User: What chemical problem does this site pose for a nanobody?

Model: The target is a YCII-related domain-containing protein from Agaricomycetes, possibly a single domain of it. The site combines a helix with nearby loops and a bit of strand, and mixes hydrophobic side chains with charges of both signs. A binder has to cover the greasy parts without stranding a charge away from water.

User: Here is the target: MSAASTADCAPKKHLFMVYAPDKTEEGTLARRLAVREQHLAASKPRHESGLTRVGGMFTTPEGVTSPDAPKHMLGSLMIYEAESIEQVKEIIENDIYYTSGVWDPARMVIAPFFTGHPI

And here is the starting nanobody: QVQLVESGGGLVQAGGSLRLSCAASGRTFSTYVMGWFRQAPGKERESVAAISISGGSAHYADSVKGRFTISRDNSKNTVYLQMNSLKPEDTAVYYCAAVSEKDVDGDGLKFYWGQGTQVTVSS

Predicted complex (target, then binder):
């Protein structure tokens, strides 16, 4: 921006992907069940505002081998449209699935996401 | 598919105890994570406790930790909620729920719900 400009630059938003696998220990699904409503309630405003562009769960590959194949849940996948990676990290680290130990921080990936086609 | 029937609710004085039972019908009880939920009038349904398939791991809402104990008996296809030191704010309809690691419904986990049992705690 020139030194003579009085216009503020609008914040630029970017896409970020979050790969959030669940812990593999036996009690993890029970923990997810116990805190699920809190997680969904906190997530709802982000879905409604469009900050969350994609949100869902992922499974083992067997889940798509037939219409009735069993699906074994492995974790969560999100794509956020946010101003910074720090904003996304704050959302994730304050999520009850993170703080209660449903998601596995050691395997989690948070990264900028660039696509050739709009989502 | 599983069907769940809760029992053991009732009226109790503050400081008292109740034990809820949830009898499951179906061949696959031992494949479900089991939980207890409650809904007070005018409030959203909230989780209370959940127990792993083996019974080796139990988890509780902060409001009931140290007072409530979830347990399961896979030989009787039953899950229990022992509620001690009851408070008026524990008044609610209590629901049993089952979810399988292998059962999902469209875009999420598949829940099987009981009909609920009323718990009323008088001051």
């Amino acid at each position: 921006m020139s030194a003579a400009s009085t216009a503020d630059c609008a914040p630029k938003k970017h896409l970020f992907m979050v790969y959030a696998p669940d812990k593999t220990e036996e009690g993890t699904l029970a923990r997810r069940l116990a805190v699920r409503e809190q997680h969904l309630a906190a997530s709802k405003p982000r879905h409604e505002s469009g900050l969350t562009r994609v949100g869902g769960m992922f499974t083992t590959p067997e889940g798509v081998t037939s219409p009735d194949a069993p699906k074994h849940m492995l974790g969560s996948l999100m794509i956020y449209e946010a101003e910074s990676i720090e904003q996304v990290k704050e959302i994730i680290e304050n999520d009850i699935y993170y703080t209660s130990g449903v998601w596995d921080p050691a395997r989690m990936v948070i990264a900028p996401f660039f696509t050739g086609h709009p989502i | 598919q599983v069907q769940l029937v809760e029992s053991g609710g009732g009226l109790v004085q503050a400081g008292g105890s109740l034990r809820l039972s949830c009898a499951a019908s179906g061949r696959t009880f031992s494949t479900y994570v089991m939980g207890w939920f409650r809904q007070a009038p005018g409030k959203e349904r909230e989780s209370v406790a959940a127990i792993s398939i083996s019974g080796g791991s139990a988890h509780y809402a902060d409001s009931v930790k140290g007072r409530f104990t979830i347990s399961r008996d896979n030989s009787k296809n039953t899950v229990y909620l022992q509620m001690n030191s009851l408070k008026p704010e524990d008044t609610a309809v209590y629901y049993c729920a089952a979810v399988s690691e292998k059962d999902v419904d469209g875009d999420g986990l598949k829940f099987y719900w009981g009909q609920g049992t009323q718990v009323t705690v008088s001051s």

Model: Numbering runs sequentially along each chain, without an antibody scheme. All structures and binding changes here are computed, not measured, and reflect how a structure predictor rates each interface. Each design is compared with the parent, the best design so far. The starting nanobody has no reliably predicted position on the target.

User: What does L109G do in the binder's CDR3?

Model: Predicted binding is about the same. The mutation removes a hydrophobic side chain and loosens the backbone, but neither version docks convincingly, so there are no contacts to compare.

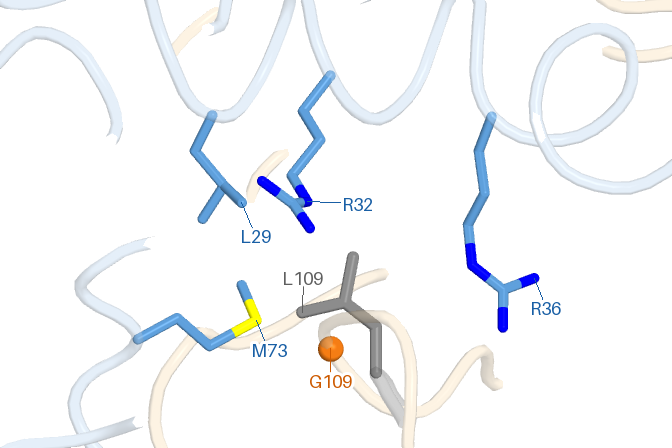
L109G near target L29, R32, R36 and M73, with the old side chain in gray, the new in orange and target residues in blue. These views use one predicted model apiece and draw its polar contacts as dashes; the text follows the consensus of the predictions, so the two can differ.

User: And S100T, also in CDR3?

Model: It is predicted to be harmless, with no real gain. Threonine keeps the hydroxyl and adds a methyl group, but finds no consistent partner on the target.

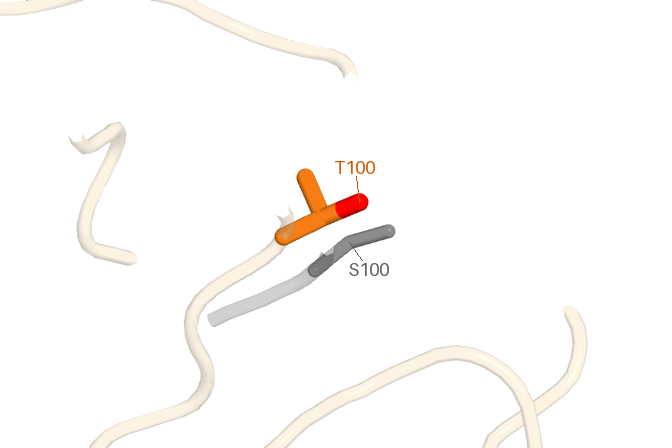
S100T, with no target residue near enough to be drawn.

User: What about H59Q in CDR2?

Model: The design ranks level with the parent. A flexible amide replaces the ring, and the docking stays uncertain, so this says little about what the position prefers.

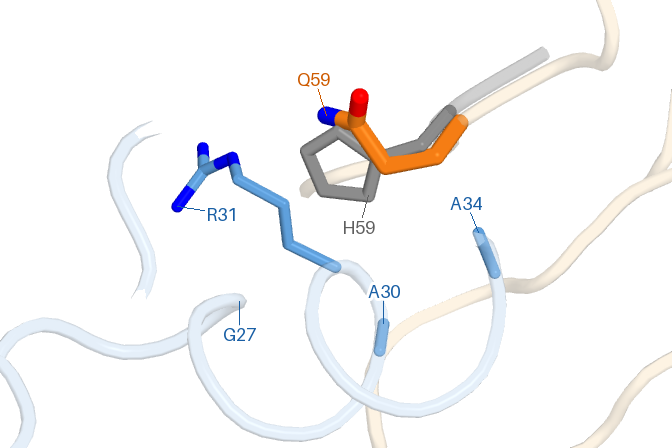
H59Q beside target G27, A30, R31 and A34.

User: Suppose V33R in CDR1 comes with L109G and F111Y in CDR3.

Model: That design ranks lower. L109G alone makes little difference, which casts suspicion on the new arginine charge, the tyrosine hydroxyl or the combination. Without a trustworthy pose, contacts cannot decide among them. The starting sequence remains the parent.

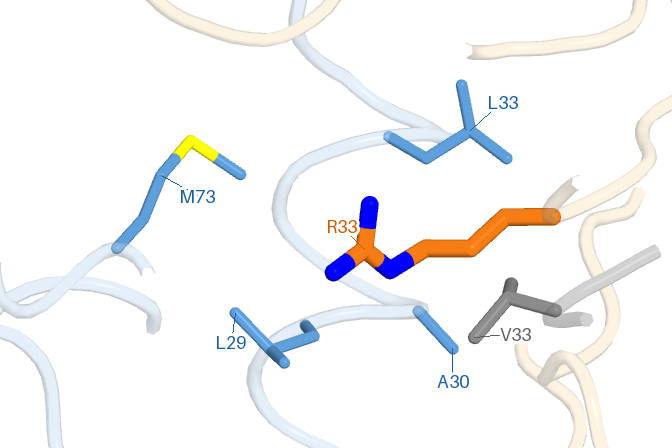
V33R with target L29, A30, L33 and M73.

User: How does A50S in CDR2 fare?

Model: Predicted binding is stronger, and this design becomes the parent. A defined pose now appears, with binder S50 resting against A30 and L33 of the target helix and hydrogen bonding to the backbone of A30. Serine adds a polar group with little bulk, which plausibly helps settle the nanobody here.

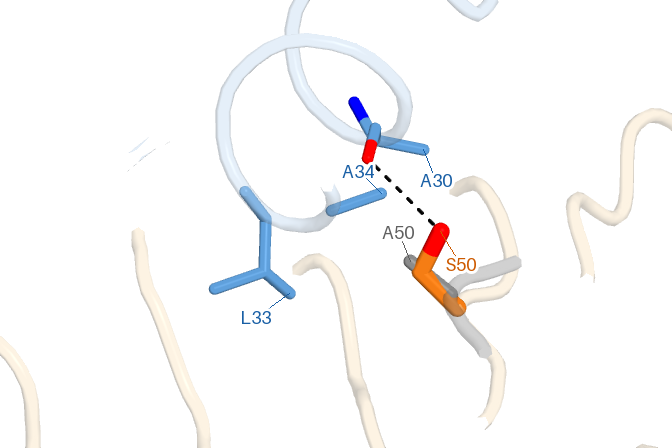
A50S facing target A30, L33 and A34.

User: What happens with G35D in CDR1?

Model: Predicted affinity is far lower. Binder G35 just grazes target L33, and with aspartate the pose becomes unreliable. A carboxylate probably finds neither room nor a polar partner beside that leucine.

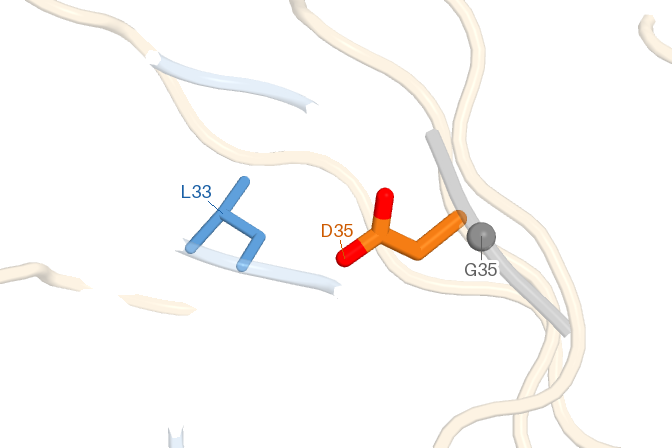
G35D next to target L33.

User: Take I51W and S52A in CDR2, along with S100Q in CDR3.

Model: The design ranks far lower and no longer docks reliably. In the parent, binder S52 hydrogen bonds to target E26, while I51 and S100 only brush target A30 and L29, respectively. Alanine cannot make that bond, and tryptophan may distort CDR2, but the effects cannot be separated.

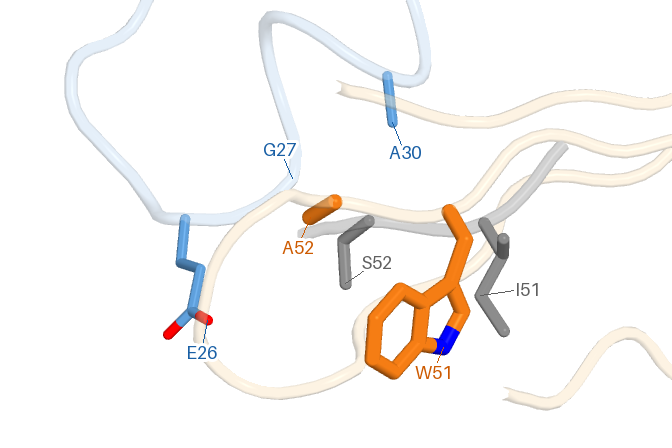
S52A and I51W near target E26, G27 and A30.

User: What does V104Y do in CDR3?

Model: It is predicted to be harmful. The binder's valine lies against target M57 and K71, whose long side chains offer hydrophobic surface. With tyrosine the pose is uncertain, perhaps because the larger ring fits that spot less well.

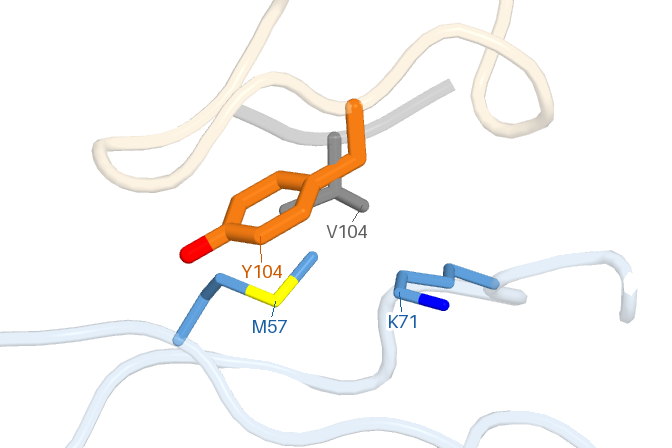
V104Y beside target M57 and K71.

User: And L109F in the same loop?

Model: Predicted binding is much weaker. Binder L109 nestles against target L29 and M73, and phenylalanine leaves no dependable pose. Both side chains are hydrophobic, so the likely trouble is the size and shape of the rigid ring.

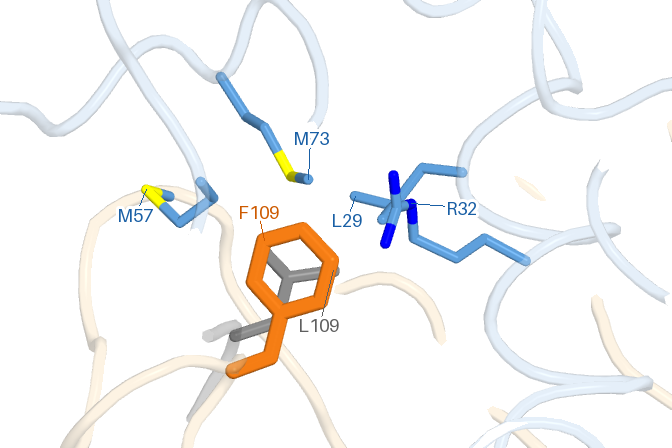
L109F among target L29, R32, M57 and M73.

User: How about I51L and H59R in CDR2 with L109P in CDR3?

Model: This combination ranks far below the parent, and its placement is uncertain. Binder I51 has only a glancing contact with target A30, but H59 lies on target A30 and R31, and L109 on target L29 and M73. Arginine could repel R31, and proline could bend CDR3 away from its partners. No single mutation can be blamed.

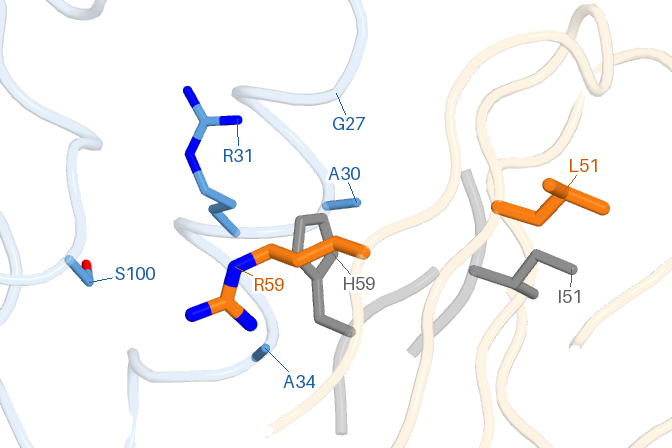
H59R and I51L near target G27, A30, R31 and A34.

User: What comes of S50A and S57A in CDR2, plus F111Y in CDR3?

Model: Predicted affinity is higher, and all three mutations pass into the new parent. Binder A57 now sits against target E26, where serine only skimmed G27, and binder S52 also settles onto E26. Binder Y111 keeps the phenylalanine's contacts with target L33 and R36.

Back as alanine, binder position 50 still touches target A30 but gives up L33 and the hydrogen bond, and binder H59 loses its contact with A30. The serine's bond is therefore dispensable in this setting. A closer fit around E26 may contribute, though the gain belongs to the group.

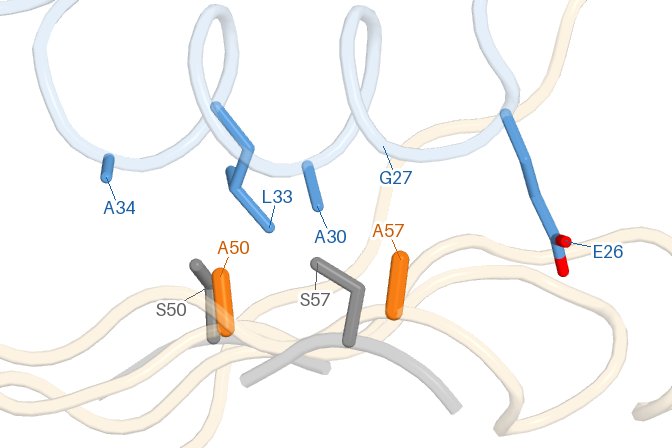
S50A and S57A with target E26, G27, A30, L33 and A34.

User: What about G55H in CDR2 with V99P and L109T in CDR3?

Model: Together they are predicted to be very harmful. The pose shifts, and neither new residue at 55 or 99 keeps a steady contact, whereas binder G55 grazes target E26 and V99 covers target L29 and L33. Binder position 109 trades target M73 for M57 and bonds to R36 through its own backbone, while binder H59 regains target A30. However, binder S52 and S54 both lose their hydrogen bonds to E26. Losing those along with the cover on the leucines probably outweighs the new contacts.

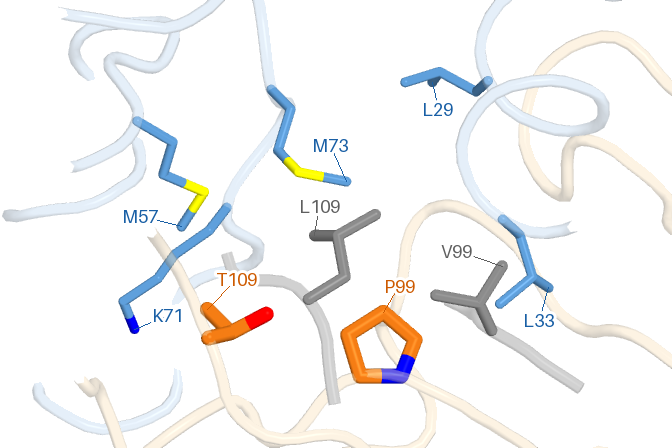
L109T and V99P near target L29, L33, M57, K71 and M73.

User: And A50F and H59F in CDR2, with V104Y in CDR3?

Model: The design ranks much lower. Binder F50 extends from target A30 to L33 and A34, F59 touches target G27, A30 and R31 instead of R31 and A34, and Y104 keeps target M57 and K71. Meanwhile the binder's framework loses out: F37 leaves target L33, S47 leaves A34, and R45 loses its salt bridge with E37. The rings may prop the framework off the helix, although V104Y is also unfavorable alone in an earlier parent.

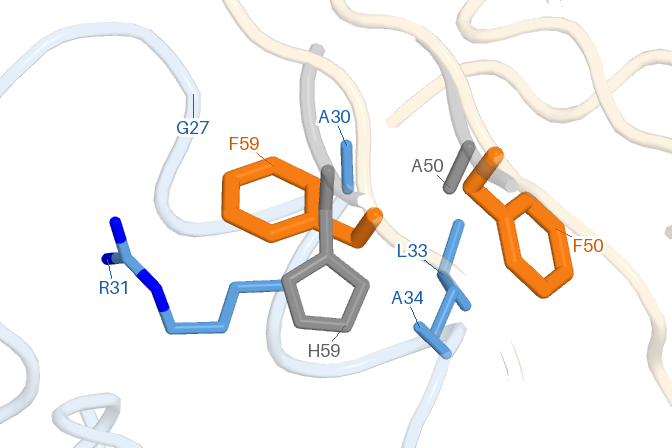
H59F and A50F against target G27, A30, R31, L33 and A34.

User: What is the effect of G56E in CDR2?

Model: Predicted binding is essentially unchanged, so the parent stays. The glycine hardly reaches target E26, and glutamate puts a like charge close to it. Repulsion might be expected, but water may screen the charges at this edge of the interface.

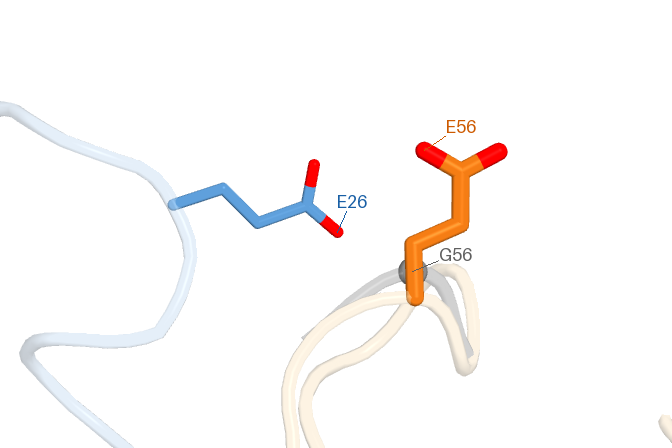
G56E near target E26.

User: How does A50G in CDR2 do?

Model: It ranks higher and becomes the parent. Glycine only skims target A30, which alanine presses against, yet contacts form elsewhere: binder H59 with target A30, binder A97 with target L33, and binder E101 with target L29. Binder V104 lets go of target M57. Removing the methyl group seems to let the surrounding residues close in on the helix.

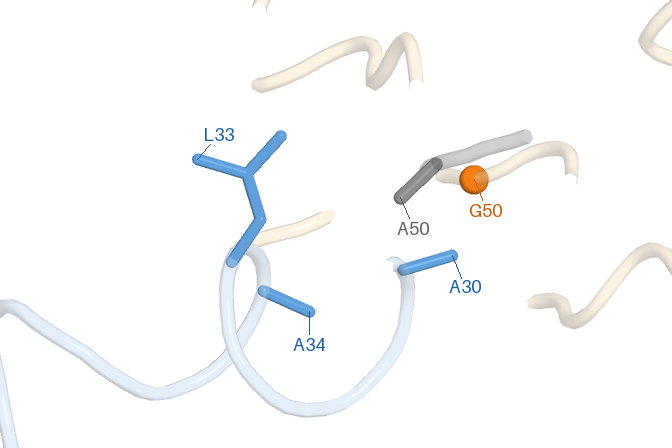
A50G facing target A30, L33 and A34.

User: And V99L in CDR3?

Model: Predicted affinity is lower. Leucine touches target L29 and L33 just as valine does. Binder V33 gains target L33 and binder L109 gains target M57, while binder V104 loses target D68. The longer side chain may nudge CDR3, but the contacts do not clearly explain the drop.

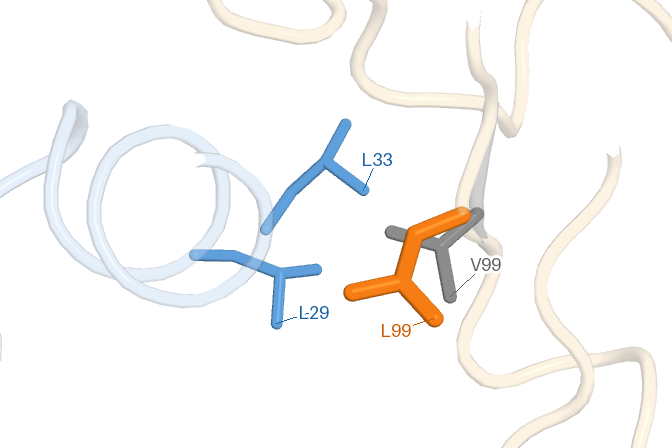
V99L against target L29 and L33.

User: Which design is best overall?

Model: The one with A50G, S57A and F111Y relative to the start. It ranks far higher than the starting nanobody, and its interface is predicted with confidence.

Its sequence is: QVQLVESGGGLVQAGGSLRLSCAASGRTFSTYVMGWFRQAPGKERESVAGISISGGAAHYADSVKGRFTISRDNSKNTVYLQMNSLKPEDTAVYYCAAVSEKDVDGDGLKYYWGQGTQVTVSS

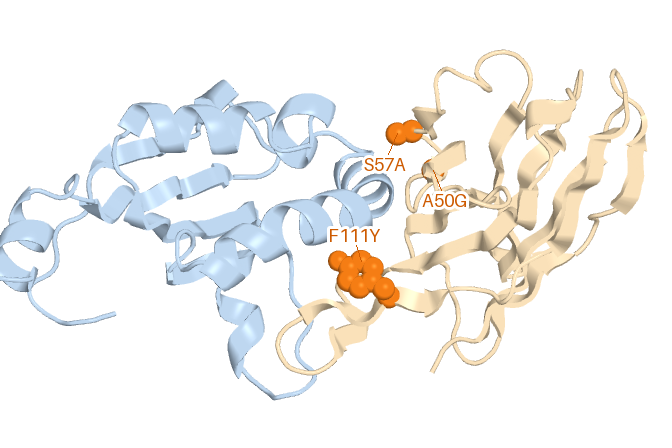
The final complex, with the target in pale blue, the binder in pale orange and the side chains that differ from the start as orange spheres.

User: So what does this target want from a binder?

Model: The predictions favor a close hydrophobic fit over target L29, A30, L33 and A34, supplied by binder V33, F37, A97, V99 and Y111, with H59 lying across target A30, R31 and A34. Binder position 50 does best small, with glycine preferred in the final setting.

Polar groups hold the edges. The hydroxyls of binder S52 and S54 bond to target E26, with A57 alongside, and binder R45 pairs with target E37, which W113 also touches. Binder E101 hydrogen bonds to target H72 and the backbone of K71 and M73, while binder V104 and L109 lay aliphatic side chains on that same loop. Several of these positions are never varied, so their roles rest on modelled contacts alone.

The predictions disfavor aspartate at binder position 35, a longer side chain at 99, and aromatic rings at 104 or 109. Combinations that crowd the helix or break the bonds to target E26 also fare poorly, even when they add contacts of their own.